Side-chain preferences of a minibinder against an Acidovorax HPF/RaiA family protein

The target is an HPF/RaiA family ribosome-associated protein from unclassified Acidovorax, with the sequence: MQIFFQSRHPEATAMRDTVDRRVRFVLRRLSAQVPRADIQLADVNGPRGGVDKRCRIELRTDGAGPVVVSSVARDWLTALDEALARAARHVLRVWRRANAARRPSRRLPETGP

The starting design is a minibinder of 69 residues, with the sequence: QPPELLTEDLVRELYELLKEPDARYFFKALLDEYNWFSPGFKEFIKEFIANKKGTVSFEEFLKAYRENQ

In silico complex, binder last:
Amino acid sequence: MQIFFQSRHPEATAMRDTVDRRVRFVLRRLSAQVPRADIQLADVNGPRGGVDKRCRIELRTDGAGPVVVSSVARDWLTALDEALARAARHVLRVWRRANAARRPSRRLPETGP
Amino acid sequence: QPPELLTEDLVRELYELLKEPDARYFFKALLDEYNWFSPGFKEFIKEFIANKKGTVSFEEFLKAYRENQ
Repeated sequence: MQIFFQSRHPEATAMRDTVDRRVRFVLRRLSAQVPRADIQLADVNGPRGGVDKRCRIELRTDGAGPVVVSSVARDWLTALDEALARAARHVLRVWRRANAARRPSRRLPETGP
Repeated sequence: QPPELLTEDLVRELYELLKEPDARYFFKALLDEYNWFSPGFKEFIKEFIANKKGTVSFEEFLKAYRENQ
């Protein structure tokens, strides 16, 4: 899995190693299905500040369309971690659906309850 | 389902990540959402983060992981 990290903000760029470690850890179980991850950290410059750090994650998957998620938070690592959680959940959901469509269904005898 | 077994190398990576600043957010957003860990080990992680157990060695951390699987 290749990780591409992009940011124009010096503070976010300084977090590159932390970003790489967290992304690799979270996506490790999915890496066979996700050859590429693009991570973008940006300051969504409201004119006055506030909740203004955005993390955008795009995952490229084998055989499925891209997974794109975004989160906004007051700080860089919170935005990253929330976006990572959404990305990982989305890939797991897509993968589970793809596997269910490819597996023969075993029909069990109907029983109450 | 039973939680998945992690390799020792992955448990070591987890140990180092949980020692980083803001580990509470990392645990909350990511590890709590996945069924990677037993409830017993999740409680151990919460105590590890909250108490900043600088004296908890990797060997002790790994033992706690294995005992709670």

The site lies on the target's helices and has a hydrophobic centre, formed by F25 and V26, with a charged border. Target R21, R22, R28 and R29 run along one side, while a second stretch contributes T78, D81, A85, A88, R89 and L92. The starting binder covers target F25 with its first helix and sets F26 and L30 of its second helix against target V26. Its glutamates E4, E20 and E33 pair with the surrounding arginines.

All structures and changes in binding described here are computed rather than measured. Each variant is made from the running best, initially the starting design, and is compared with it. Mutations always refer to the binder.

When it comes to L17I, predicted binding stays about where it was. Binder L17, in the first helix, rests against target F25, and isoleucine keeps that contact while also reaching target R21 and R22. Binder F26 gains a backbone hydrogen bond to target D81, but binder L10, E13 and W36 lose their packing against F25. These changes plausibly cancel, and leucine is retained.

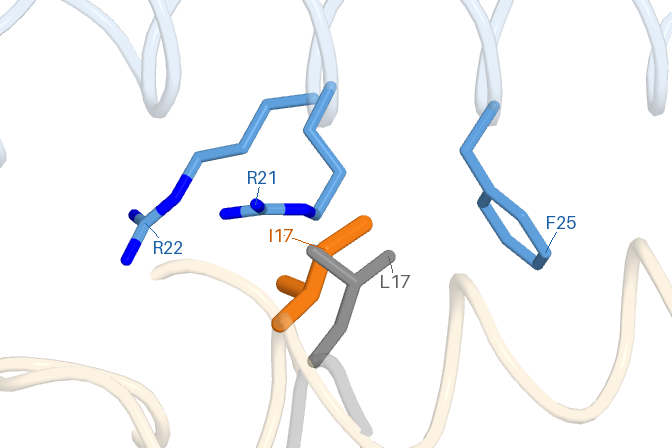
L17I beside target R21, R22 and F25, with the old side chain in gray, the new one in orange and the target's residues in blue. Each close-up shows one of several predicted models, with close polar atoms joined by dashes; the text follows the consensus of the predictions, so the two can differ.

The result for L17Y is that modelled binding deteriorates sharply. Where leucine lay against target F25, the tyrosine variant has no reliably predicted placement, so its contacts cannot be read. Since isoleucine is tolerated, the likely inference is that this space suits a medium-sized aliphatic group and cannot easily take a longer ring with a polar tip.

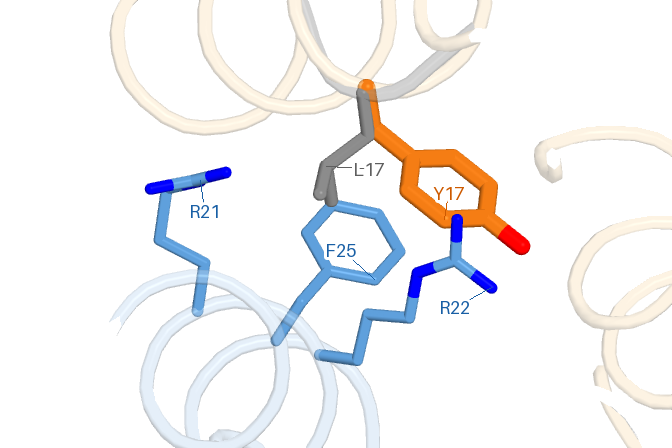
L17Y laid onto the earlier design's pose, with target R21, R22 and F25.

What E4R does is reduce predicted binding. Binder E4, in the loop near the amino terminus, forms a salt bridge with target R29. The arginine variant cannot be positioned with confidence, but reversing the charge would be expected to replace that attraction with repulsion. Glutamate stays.

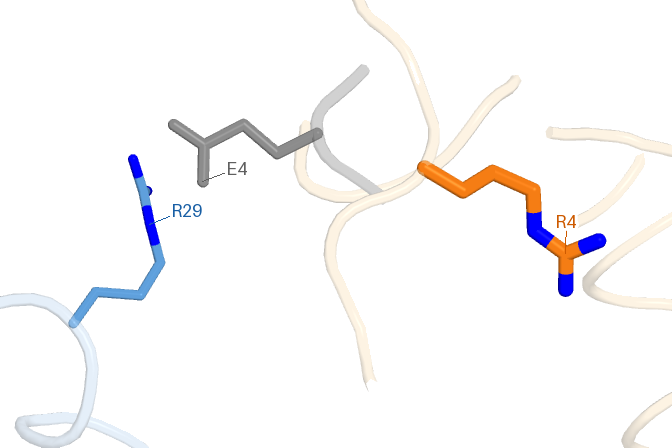
E4R laid onto the earlier design's pose, with target R29.

When E33S is introduced into the running best, computed binding is improved. Binder E33, in the second helix, forms a salt bridge with target R89, whereas serine only grazes target V26, A88 and L92. The neighbouring binder D32 takes over the pairing with R89, and binder W36 gains packing against target R28. A small residue may let this end of the helix settle beside a largely nonpolar patch without leaving the arginine unpaired. E33S is carried forward.

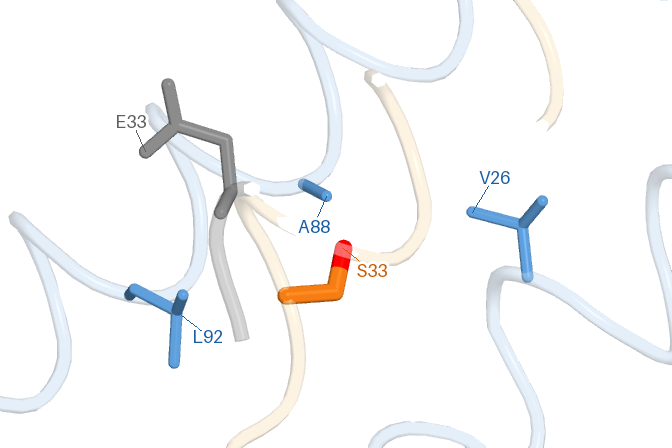
E33S with target V26, A88 and L92, the old binder laid onto the new pose.

With D32E installed, the design is predicted to be a roughly equivalent binder. Aspartate and glutamate at this second-helix position both lie against target R89 and form a salt bridge with it. The flexible arginine can presumably accommodate the extra methylene group, and the running best keeps D32.

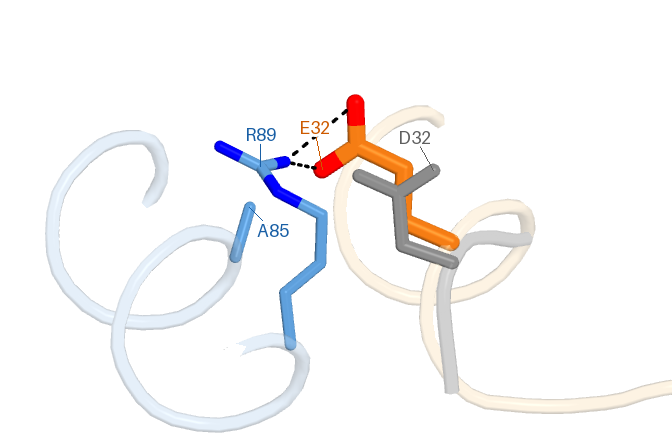
D32E with target A85 and R89.

As for P21A, modelled binding remains much as it was. Binder P21 sits in the loop between the first two helices and hydrogen bonds to target R22 through its backbone. Alanine makes the same bond, which suggests that the loop can hold this arrangement without the rigid proline ring. The mutation is not adopted.

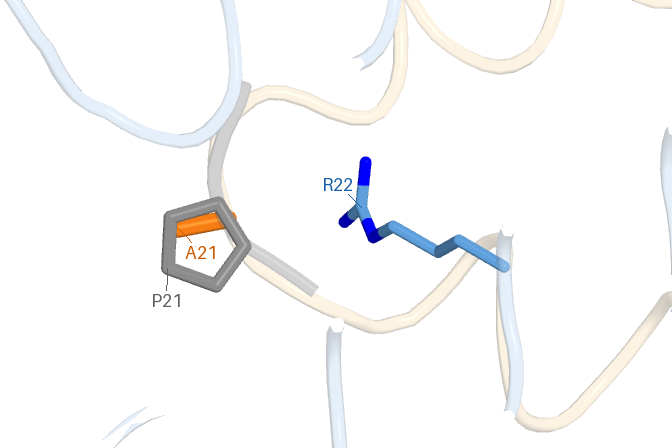
P21A with target R22.

The outcome for F26H is a large deterioration in predicted binding. Binder F26 projects from the second helix into the middle of the site, touching target R22, F25 and V26, with a backbone hydrogen bond to target D81. No dependable arrangement emerges for the histidine variant. Its smaller, more polar ring is probably a poor substitute in a hydrophobic hollow, where its nitrogens would need hydrogen-bonding partners. Phenylalanine is kept.

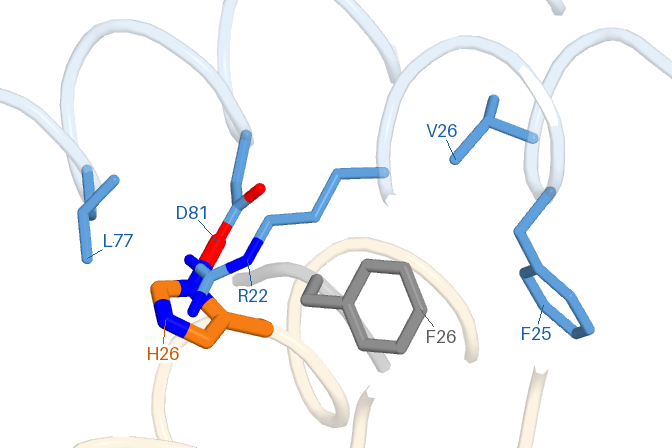
F26H with target R22, F25, V26, L77 and D81.

The effect of A29G is to reduce computed binding greatly. The methyl group of binder A29, in the second helix, nestles against target V26, L84 and A85, while the placement of the glycine variant is uncertain. Glycine both removes that methyl group and tends to destabilize helices, and either effect could account for the loss.

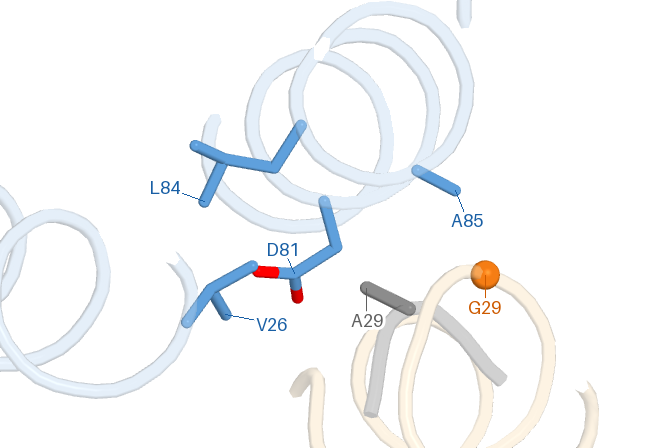
A29G laid onto the earlier design's pose, with target V26, D81, L84 and A85.

When A29L is introduced, predicted binding is severely weakened. Leucine meets the same target residues as alanine, namely V26, L84 and A85. Elsewhere, binder L17 gains contact with target R21, and binder D32 loses its salt bridge to target R89. The larger side chain may wedge the second helix away from its preferred seat, although the contacts alone do not explain so large a penalty. Alanine remains.

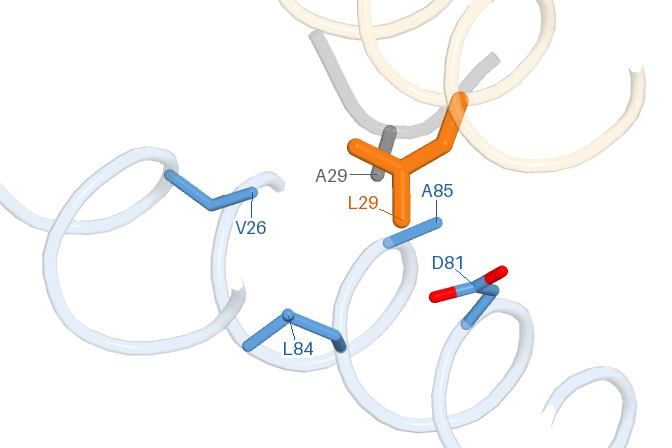
A29L with target V26, D81, L84 and A85.

With L14E in place, the design is expected to be a far inferior binder. Binder L14 belongs to the face of the first helix that covers target F25, and the glutamate variant yields no trustworthy model of the complex. Although the target is rich in arginine, this position faces an aromatic ring, where burying a carboxylate is probably costly. Leucine is kept.

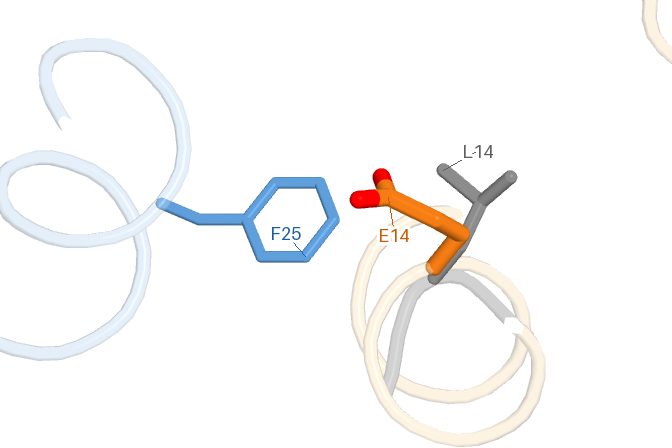
L14E laid onto the earlier design's pose, with target F25.

In the case of W36M, predicted binding gets worse. Binder W36, in the loop after the second helix, spans target F25 and R28, while methionine reaches only F25. Binder E4 gains a salt bridge to target R28 and packing against R29, and binder E13 switches its salt bridge from target R28 to R21. Meanwhile, binder L10 loses contact with target F25, and binder Y34 with target V26. The broad indole ring appears to support the packing along this edge better than a thin, flexible chain does, and it is retained.

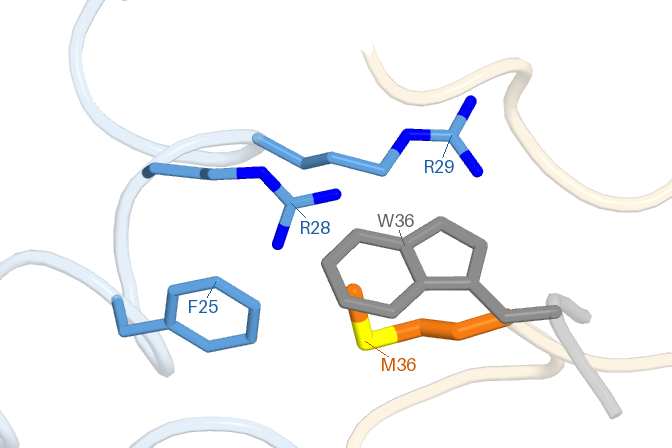
W36M with target F25, R28 and R29.

The result for E20N is that computed binding deteriorates steeply. From the loop after the first helix, binder E20 forms salt bridges with target R21 and R22. The asparagine variant has no well-defined position on the target. A shorter, neutral amide cannot offset the charge of adjacent arginines, so the glutamate probably serves as an anchor, and it stays.

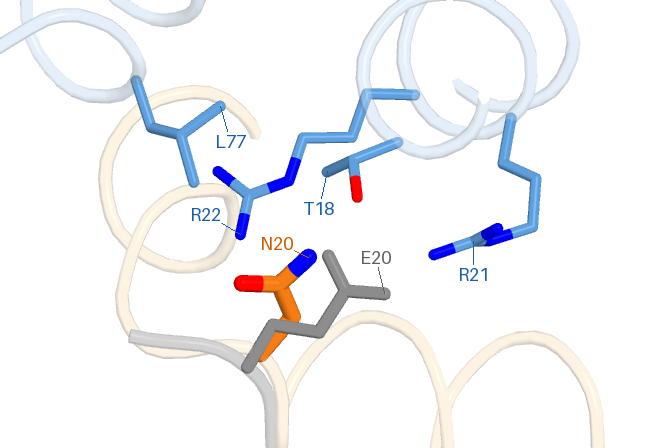
E20N laid onto the earlier design's pose, with target T18, R21, R22 and L77.

What A29F does is lower modelled binding by a wide margin. Phenylalanine gives up alanine's contacts with target V26 and L84, and lies against target D81, E82 and A85. Binder D32 loses its salt bridge to target R89, and binder Y34 no longer rests on target V26 and R29. The ring seems too large for the original niche. With glycine and leucine also strongly disfavoured, alanine appears to offer a close match in size together with good helix stability.

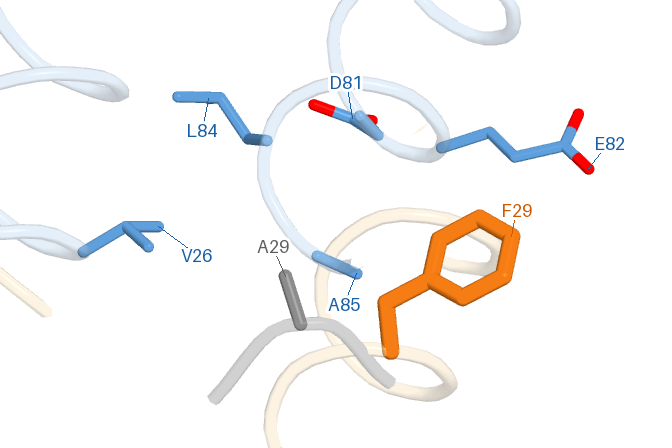
A29F with target V26, D81, E82, L84 and A85.

When E4F is introduced into the running best, predicted binding is greatly weakened. Phenylalanine lies against target R29 in place of the glutamate's salt bridge, and binder W36 loses contact with target R28. Aromatic rings can interact favourably with arginine, but that seems insufficient here. Together with E4R, this points to a preference for negative charge at binder position 4, which is left unchanged.

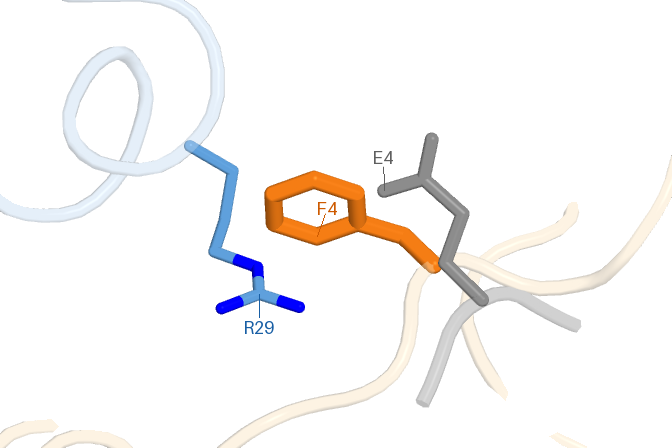
E4F with target R29, the old binder laid onto the new pose.

With Y25S installed, the design is predicted to be a superior binder. Binder Y25, early in the second helix, lies across target T78, D81 and E82. Serine gives up E82, stays in contact with T78 and D81, and adds a hydrogen bond to D81. Binder L17 also gains packing against target R21. A hydroxyl held close to the backbone plausibly serves the target carboxylate while allowing a snugger fit. Y25S joins E33S in the running best.

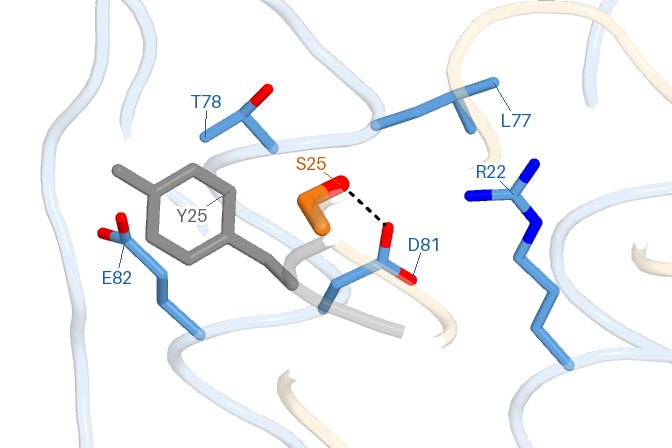
Y25S with target R22, L77, T78, D81 and E82.

When it comes to D22N, computed binding is essentially unchanged. Binder D22, in the loop before the second helix, has only marginal contact with target R22, L77 and D81. Asparagine makes a backbone hydrogen bond to target R22, hydrogen bonds to target D75 and rests against L77. The added polar contacts may simply replace bonds to water, and aspartate is retained.

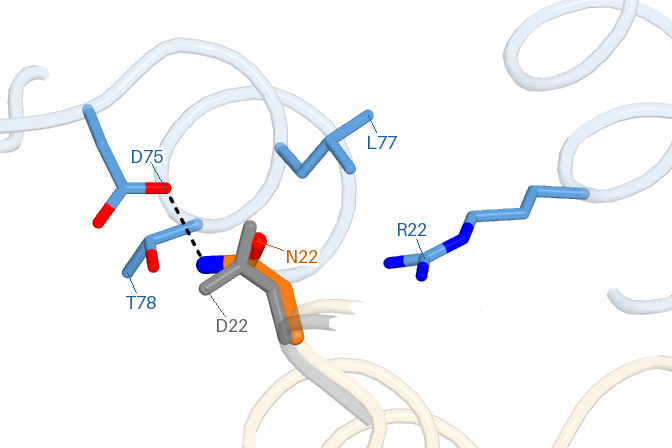
D22N with target R22, D75, L77 and T78.

The outcome for A23S is that predicted binding improves. Binder A23, at the start of the second helix, has no persistent contact with the target, and serine merely brushes target R22. The contacts do not explain the gain, though a hydroxyl here might help stabilize the first turn of the helix. A23S is carried forward.

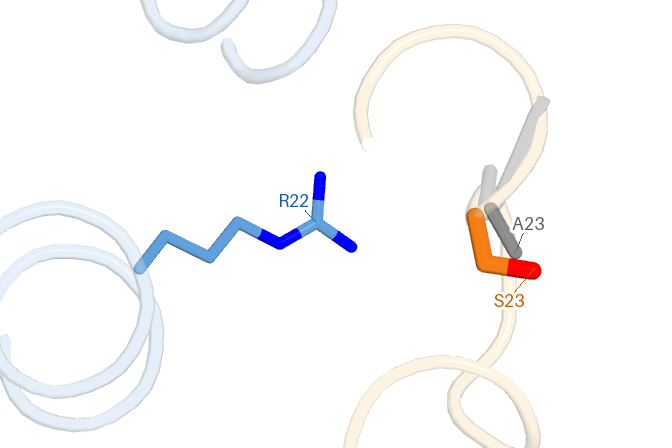
A23S with target R22.

The best design overall is A23S+Y25S+E33S, which has a confidently modelled interface and is predicted to bind far better than the start. Its sequence is: QPPELLTEDLVRELYELLKEPDSRSFFKALLDSYNWFSPGFKEFIKEFIANKKGTVSFEEFLKAYRENQ

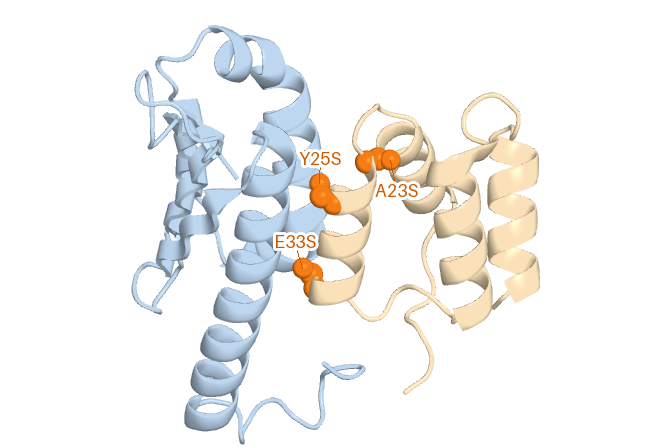
The whole final complex, with the target in pale blue, the binder in pale orange and the side chains that differ from the start as orange spheres.

Against this target, the predictions favour a hydrophobic cover over F25 and V26. Binder L10, L14 and L17 provide it from the first helix, F26 and L30 from the second, and Y34 and W36 from the following loop, with Y34 also hydrogen bonding to the backbone of target V26. Among the residues compared, binder position 14 prefers leucine, position 17 leucine or isoleucine, position 26 phenylalanine and position 36 tryptophan. Around this centre, acidic side chains meet the target's arginines: binder E4 pairs with R29, E13 with R28, and E20 with R21 and R22. The roles of binder L10, E13, L30 and Y34 rest on modelled contacts alone, since none is varied.

Elsewhere along the binder's second helix, the predictions favour small residues: serine at 25 to hydrogen bond with target D81, alanine at 29, and serine at 23 and 33, where direct contact is slight. Binder positions 21, 22 and 32 tolerate the modest substitutions tried. The changes predicted to be costly are removing the negative charge at 4 or 20, putting charge or polarity into the centre at 14 or 26, replacing the broad ring at 36 with a slender chain, placing a bulky aromatic at 17, and either shrinking or enlarging the alanine at 29.